The surface this nanobody covers is made mostly of loops, on a pentapeptide repeat-containing protein from Microcystis. One part of it offers glycines, serines and an isoleucine. Another is rich in aspartates, with arginines among them, and a helical stretch near the C-terminus adds a phenylalanine and a second isoleucine.

The target sequence is: MTDADLSGADLNRVNLSGARLSRAHLIGAHLRRANLSGADLSRADLSGADLSDAILSGADLSDAYLTDADLSRANLEGTKMPEGWEFIVRDR

The starting nanobody is: QVQLVESGGGLVQAGGSLRLSCAASGFTVSTKSMYWYRQAPGKEREWVAAILGRRGETRYADSVKGRFTISRDNAKNTVYLQMNSLKPEDTAVYYCNVNLKPSDGYKETYWGQGTQVTVSA

Co-folded model of the target and the binder:
Amino acid sequence: MTDADLSGADLNRVNLSGARLSRAHLIGAHLRRANLSGADLSRADLSGADLSDAILSGADLSDAYLTDADLSRANLEGTKMPEGWEFIVRDR
Amino acid sequence: QVQLVESGGGLVQAGGSLRLSCAASGFTVSTKSMYWYRQAPGKEREWVAAILGRRGETRYADSVKGRFTISRDNAKNTVYLQMNSLKPEDTAVYYCNVNLKPSDGYKETYWGQGTQVTVSA
């Protein structure tokens, strides 16, 4: 799944726990309520993605792009977040 | 009421250009992420381009990169898709899209009715 092109994909409520999604293209992806716990999302482009209510606990978002992403009510416990993410996301 | 109206589609020969417009009402485009999608006959709708948030960063699907440009005119509350070097594979109905969040709710997805682009060989 490294470098996967999933931009615009409907992935609401899917189970992607532990997924290897480093450098994935997820621009505008629908990930509402998705389980991404422990996933490797390092360097992924999640700009514009809907991650509302997603489970991202323990996920690695180091160097990910989160421009205008919606992280409302997401579980971020233990998540590695990219620097400055709170000034870039649409909703938290 | 939120409304998106696409226009500018038509029939064009391969190698030609078209500019699509998406006129928005009920919200202001200047601060929102807005998207173009397309759907060819018998295929699933696929993402084409995005203009992201207030900063207006742009992203493109690999299949259109270098040929298509998304832009917006905030004064006209309109998003554009400039399509150059068109190929028969670009034939599809093109839709613009926004996802808006009421203050207490989840984002709701809004689509226009689409505009047909047909590229002849």

Residues are numbered sequentially along each chain, without an antibody numbering scheme. All structures and effects on binding are computed rather than measured, reflecting how a structure prediction model judges the interface.

At the outset, binder Tyr35, Tyr37 and Trp47 cover the target's Ser7, Gly8, Ile27 and Gly28, while binder Arg59 pairs with target Asp45. CDR3 lies over the charged region around target Arg32, Asp53 and Asp70. Each mutant is made from, and compared with, the template, meaning the best design so far.

## Lys107 to Asn

Given Lys107 to Asn in CDR3, the model expects improved binding. The lysine merely rests against target Asp70, whereas the asparagine packs against target Asp50 and hydrogen-bonds to Asp50, Asp70 and Arg90. An amide both donates and accepts hydrogen bonds, which probably suits this patch of mixed charge. The mutant becomes the template.

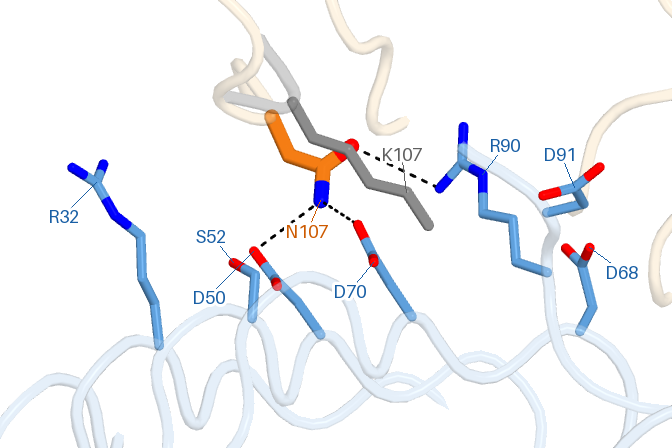
Lys107 to Asn near target Asp50, Asp70 and Arg90, with the old side chain gray, the new one orange and target residues blue. In every panel, a dashed line is a polar contact in that particular model; the text follows the consensus of the predictions, so the two can differ.

## Arg55 to Phe

If Arg55 in CDR2 is changed to Phe, binding is likely to be better. The arginine only grazes target Ile88, and the phenylalanine finds no lasting partner, although binder Arg59 now packs against target Asp45. The contacts at position 55 itself do not explain the gain. The change is carried forward.

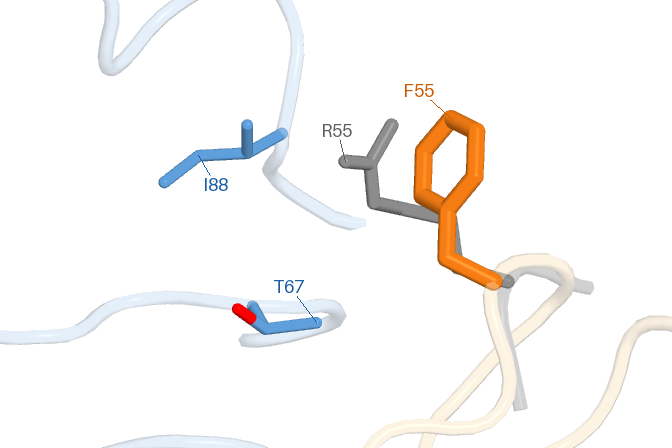
Arg55 to Phe beside target Thr67 and Ile88.

## Asn107 to Lys

Predicted engagement of the target wanes when Asn107 returns to Lys. The hydrogen bonds to target Asp50, Asp70 and Arg90 disappear, and the lysine settles on nothing in their place. Nearby aspartates are apparently not enough to make a positive charge useful here. The template keeps Asn107.

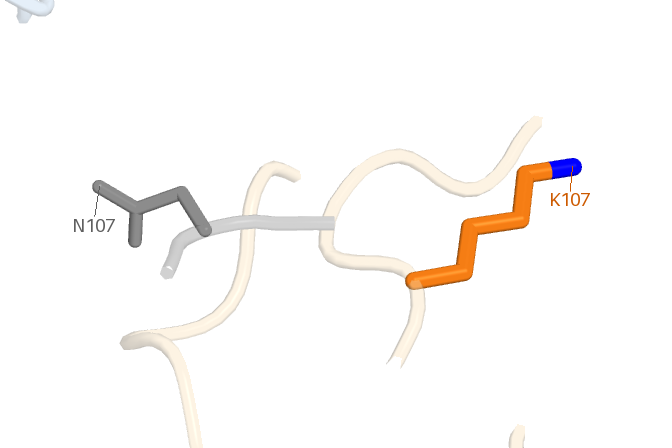
Asn107 to Lys, with the earlier binder laid onto the new pose.

## Ala50 to Val

There is reason to expect that Ala50 to Val in CDR2 makes binding neither stronger nor weaker. Either side chain just brushes target Ile27, so the added bulk buys no real packing. Binder Arg59 also stops packing against target Asp45, at no evident cost. Ala50 stays.

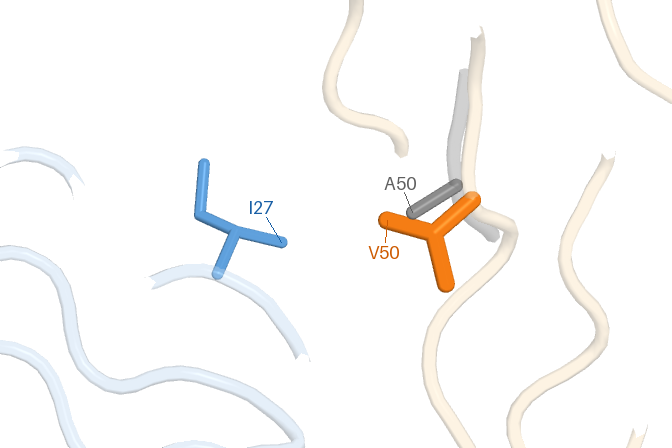
Ala50 to Val beside target Ile27.

## Arg59 to Gln

Given Arg59 to Gln in CDR2, the model expects greatly diminished binding. The arginine lies against target Ile27 and Asp45, forms a salt bridge with Asp45 and hydrogen-bonds to Ser47. Glutamine is shorter and neutral, and cannot supply that bridge. The mutant has no reliable placement on the target, so the loss of charge is an inferred cause. Arg59 is retained.

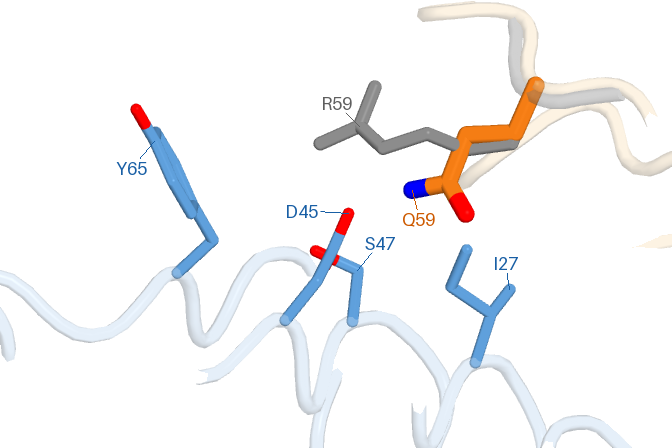
Arg59 to Gln, laid onto the template's pose, with target Ile27, Asp45, Ser47 and Tyr65.

## Arg54 to Ile

If Arg54 in CDR2 is changed to Ile, binding is likely to be far poorer. The arginine makes only glancing contact with target Phe87 and Asp91, yet with isoleucine the model cannot settle on a complex. Such light contacts do not account for so large an effect, though longer-range attraction to the acidic surface may contribute. The change is dropped.

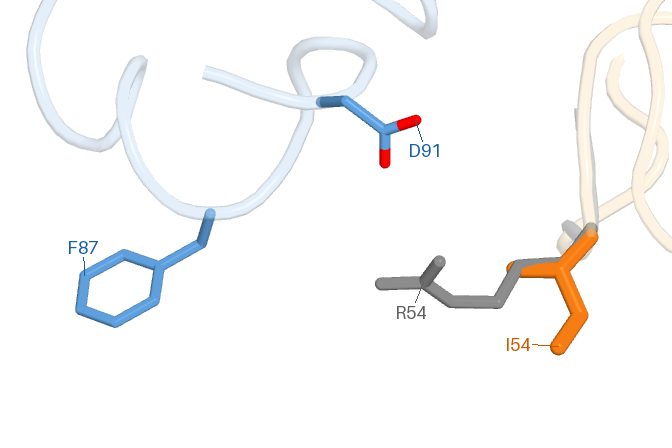
Arg54 to Ile near target Phe87 and Asp91.

## Gly53 to Pro

Modelled engagement falls sharply with Gly53 to Pro in CDR2. The glycine sits at the edge of contact with target Asp68, and the mutant cannot be placed with confidence. Proline restricts the backbone and removes its amide hydrogen, so the loop may need the freedom or the small size of glycine. The template is unchanged.

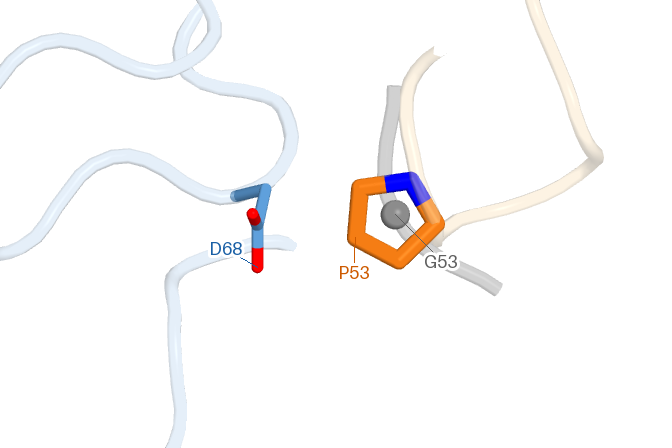
Gly53 to Pro, laid onto the template's pose, with target Asp68.

## Arg59 to Lys

There is reason to expect that Arg59 to Lys makes binding weaker. Lysine preserves the salt bridge to target Asp45 and the packing against Ile27, but gives up the hydrogen bond to Ser47 and the packing against Asp45. The loss is milder than with glutamine, suggesting that charge does much of the work and that arginine's broad guanidinium group does the rest. Arg59 stays.

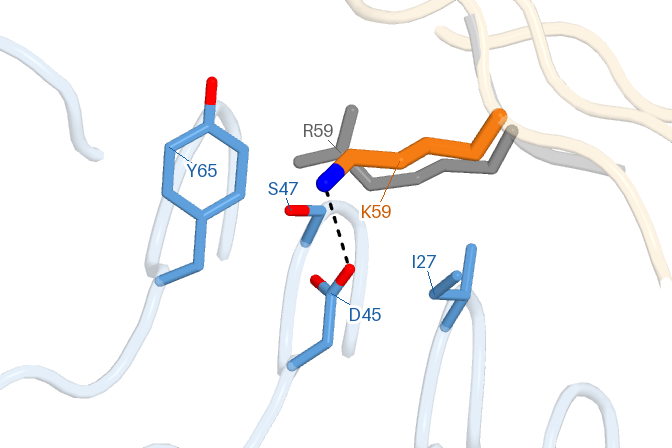
Arg59 to Lys among target Ile27, Asp45, Ser47 and Tyr65.

## Tyr35 to His

Given Tyr35 to His in CDR1, the model expects diminished binding. The tyrosine lies on target Gly28 and hydrogen-bonds to the backbone of Gly48, while the smaller histidine scarcely reaches either. Glycines leave the backbone exposed, which probably favors a long, flat side chain with a polar tip.

Elsewhere, binder Trp47 gains packing against target Gly8, but binder Asp62 comes close to the like charge of target Asp5, and binder Asn107 no longer packs against target Asp50. The mutant is set aside.

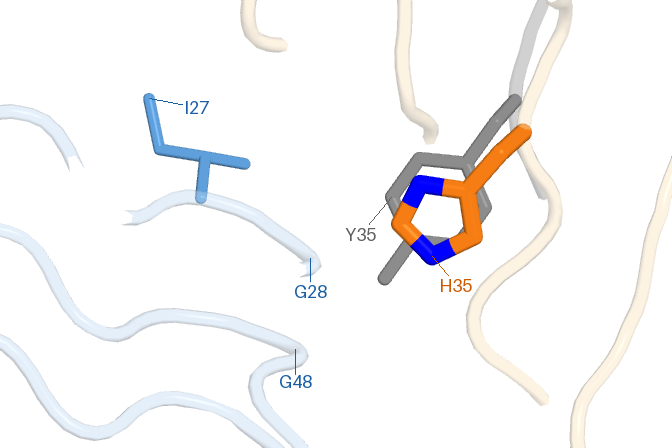
Tyr35 to His beside target Ile27, Gly28 and Gly48.

## Gly53 to Lys

If Gly53 is changed to Lys, binding is likely to be much poorer. A lysine might in principle pair with target Asp68, which the glycine just skims, but no dependable complex emerges. Since flexible lysine and rigid proline fare alike, the likely requirement is a lack of bulk or a backbone shape peculiar to glycine. Gly53 remains.

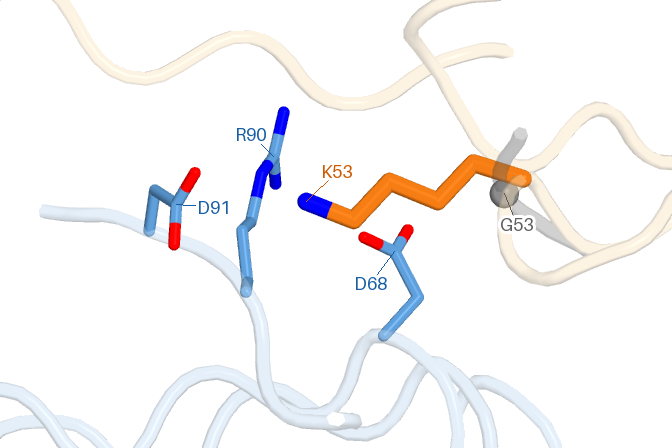
Gly53 to Lys, laid onto the template's pose, with target Asp68, Arg90 and Asp91.

## Asn107 to Glu

Predicted engagement persists essentially unchanged with Asn107 to Glu. The asparagine's hydrogen bonds give way to a salt bridge with target Arg90, but the new carboxylate also sits near target Asp50 and Asp70. Binder Lys101 loses its salt bridge to Asp70, and binder Glu57 gains packing against target Thr67.

Attraction and repulsion plausibly cancel. Asparagine and glutamate can each accept a hydrogen bond from an arginine, which may be why they outperform lysine here. The template keeps Asn107.

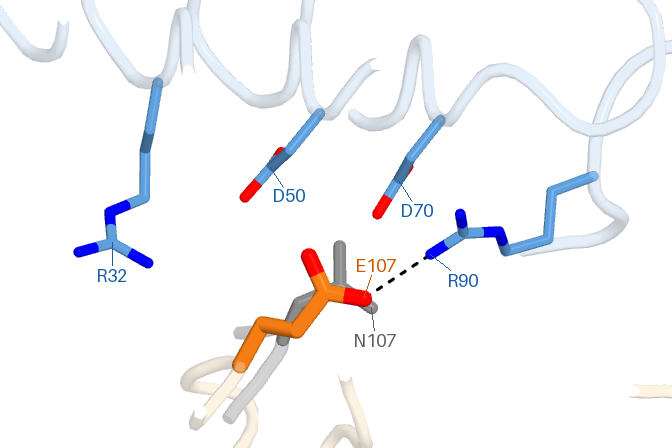
Asn107 to Glu among target Arg32, Asp50, Asp70 and Arg90.

## Leu52 to Tyr

There is reason to expect that Leu52 to Tyr in CDR2 makes binding far weaker. The leucine fits against target Ser47, a residue that binder Arg59 also engages. With tyrosine the position of the binder becomes uncertain, perhaps because the large, rigid ring crowds a closely fitted spot. Leu52 is retained.

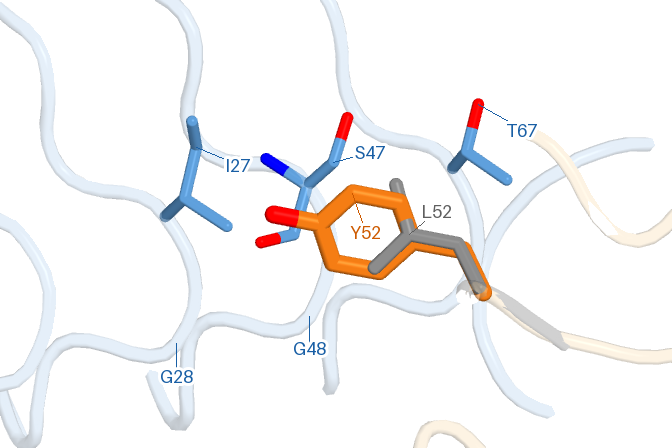
Leu52 to Tyr, laid onto the template's pose, with target Ile27, Ser47, Gly48 and Thr67.

## Lys101 to Tyr

Given Lys101 to Tyr in CDR3, the model expects reduced binding. The lysine forms a salt bridge with target Asp70 and a hydrogen bond with Ser72. The tyrosine instead packs against target Asp70 and Arg90 and hydrogen-bonds to Arg90.

Its neighbors in the loop are disturbed: binder Tyr106 leaves target Arg32, and binder Asn107 loses its packing on target Asp50 and its hydrogen bond to Arg90. The ring's new contacts seem not to repay these losses and that of the ion pair. Lys101 stays.

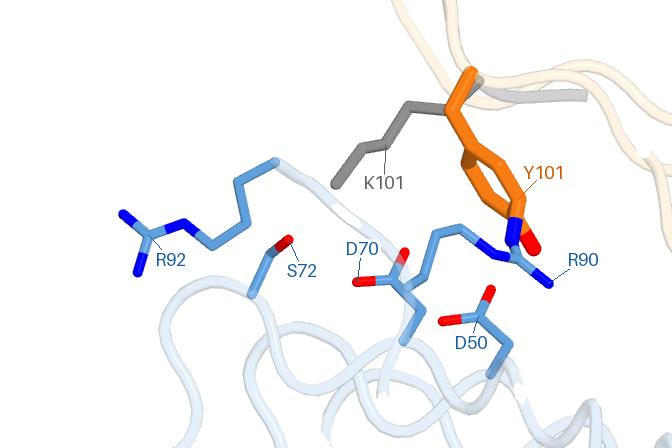
Lys101 to Tyr near target Asp50, Asp70, Ser72 and Arg90.

## Tyr35 to Ala

If Tyr35 is changed to Ala, binding is likely to be far poorer. Alanine has neither a ring to cover target Gly28 nor a hydroxyl to reach the Gly48 backbone, and the model finds no convincing arrangement of the complex. The order of tyrosine, then histidine, then alanine suggests that ring surface and reach both matter. The change is dropped.

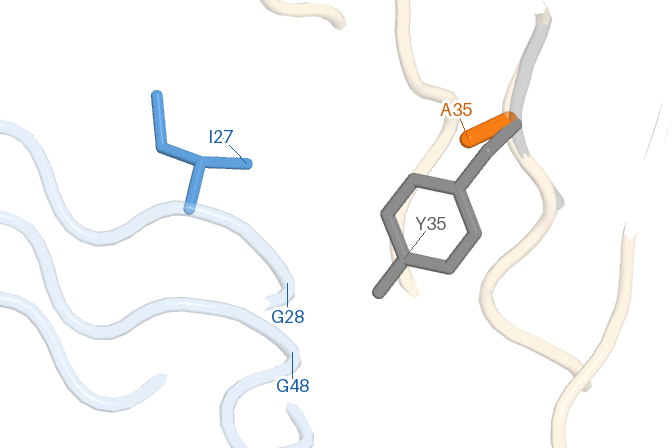
Tyr35 to Ala, laid onto the template's pose, with target Ile27, Gly28 and Gly48.

## Lys32 to Gln

Computed engagement of the target intensifies with Lys32 to Gln in CDR1. The lysine has no stable partner in the template, and in the starting design it lies near the like charge of target Arg90. Glutamine hydrogen-bonds to that arginine, while binder Phe55 and Glu57 gain packing against target Ile88 and Thr67, respectively. Removing the positive charge may let this side of the binder sit closer. The mutant becomes the template.

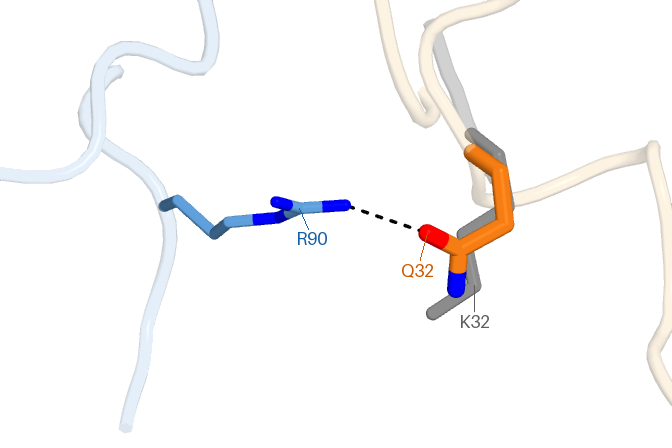
Lys32 to Gln beside target Arg90.

## Phe55 to Tyr

There is reason to expect that Phe55 to Tyr weakens binding. In this template the phenylalanine rests on target Ile88, whereas the tyrosine holds no persistent contact. Binder Arg54 also loses a hydrogen bond to the backbone of target Phe87. The added hydroxyl may be poorly accommodated beside these nonpolar helical residues, consistent with the earlier preference for phenylalanine over arginine. Phe55 remains.

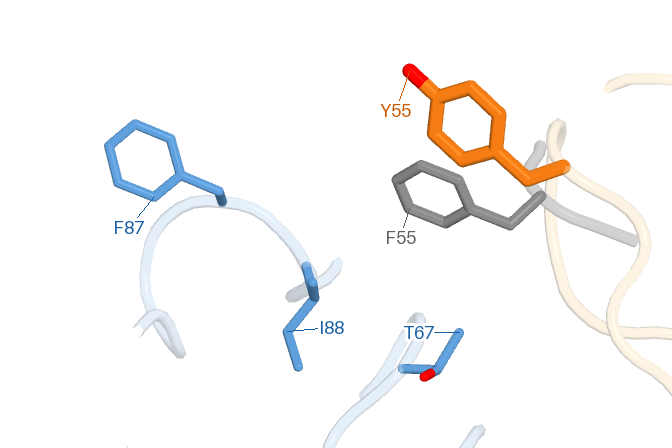
Phe55 to Tyr near target Thr67, Phe87 and Ile88.

## Arg59 to Asn

Given Arg59 to Asn, the model expects severely diminished binding. Asparagine lacks the charge to pair with target Asp45, and probably the length to span Ile27 and Ser47 as arginine does. As with glutamine, no trustworthy pose results, which strengthens the case for a long, positive side chain. The template keeps Arg59.

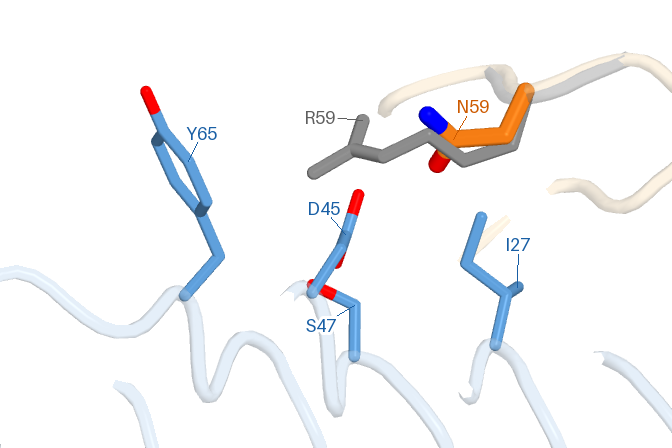
Arg59 to Asn, laid onto the template's pose, with target Ile27, Asp45, Ser47 and Tyr65.

## Thr109 to Ser

If Thr109 in CDR3 is changed to Ser, binding is likely to be better. Either residue only grazes target His30, and the differences lie elsewhere. Target Arg90 gives up hydrogen bonds to binder Gln32 and the backbone of binder Asn99, and bonds instead to the backbone of binder Thr31. Binder Phe55 adds packing against target Thr67. Losing a methyl group may allow a small readjustment, but the local contact does not explain the gain. The change is kept.

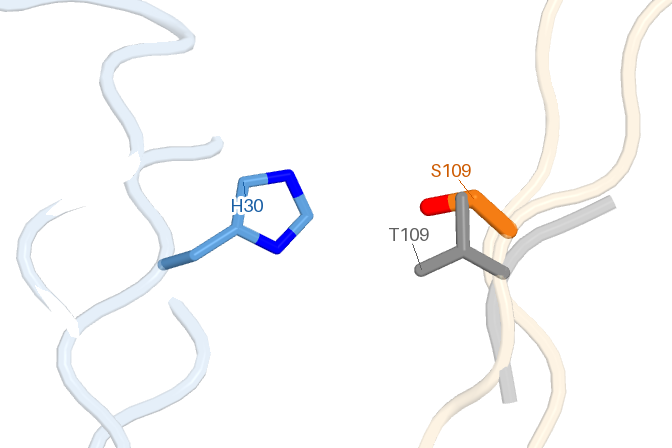
Thr109 to Ser beside target His30.

## The design and its target

The best design overall combines Lys32 to Gln, Arg55 to Phe, Lys107 to Asn and Thr109 to Ser. Its interface is modelled with confidence, and it is predicted to bind far better than the starting nanobody.

Its sequence is: QVQLVESGGGLVQAGGSLRLSCAASGFTVSTQSMYWYRQAPGKEREWVAAILGRFGETRYADSVKGRFTISRDNAKNTVYLQMNSLKPEDTAVYYCNVNLKPSDGYNESYWGQGTQVTVSA

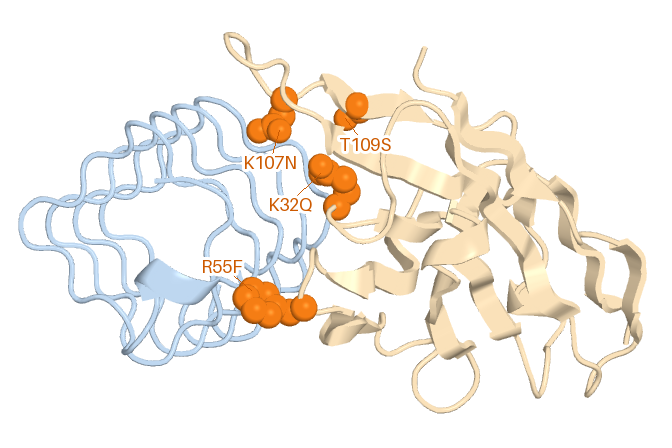
The whole final complex, with the target pale blue, the binder pale orange and the side chains that differ from the start as orange spheres.

The predictions favor a binder anchored by Arg59, which joins target Ile27, Asp45 and Ser47, and by Tyr35, which lies over target Gly28 and reaches the Gly48 backbone. Framework residues Tyr37 and Trp47 extend this aromatic cover, and binder Ser33 hydrogen-bonds to target Asp68, although no mutant tests these three. In CDR2 the model prefers leucine at 52, glycine at 53, arginine at 54 and a nonpolar phenylalanine ring at 55, against target Thr67 and Ile88.

On the charged part of the target, the predictions favor positive charge where it finds a partner, as binder Lys101 does with Asp70 and Asp91 in the final design. Neutral amides do better than lysine at binder positions 32 and 107, near target Arg90, and glutamate is tolerated at 107. Serine is preferred to threonine at 109, for reasons that remain unclear.

The changes to avoid, by these predictions, are shortening or neutralizing Arg59, shrinking Tyr35, giving position 53 a bulky or rigid residue, putting isoleucine at 54, and placing tyrosine at 52, 55 or 101.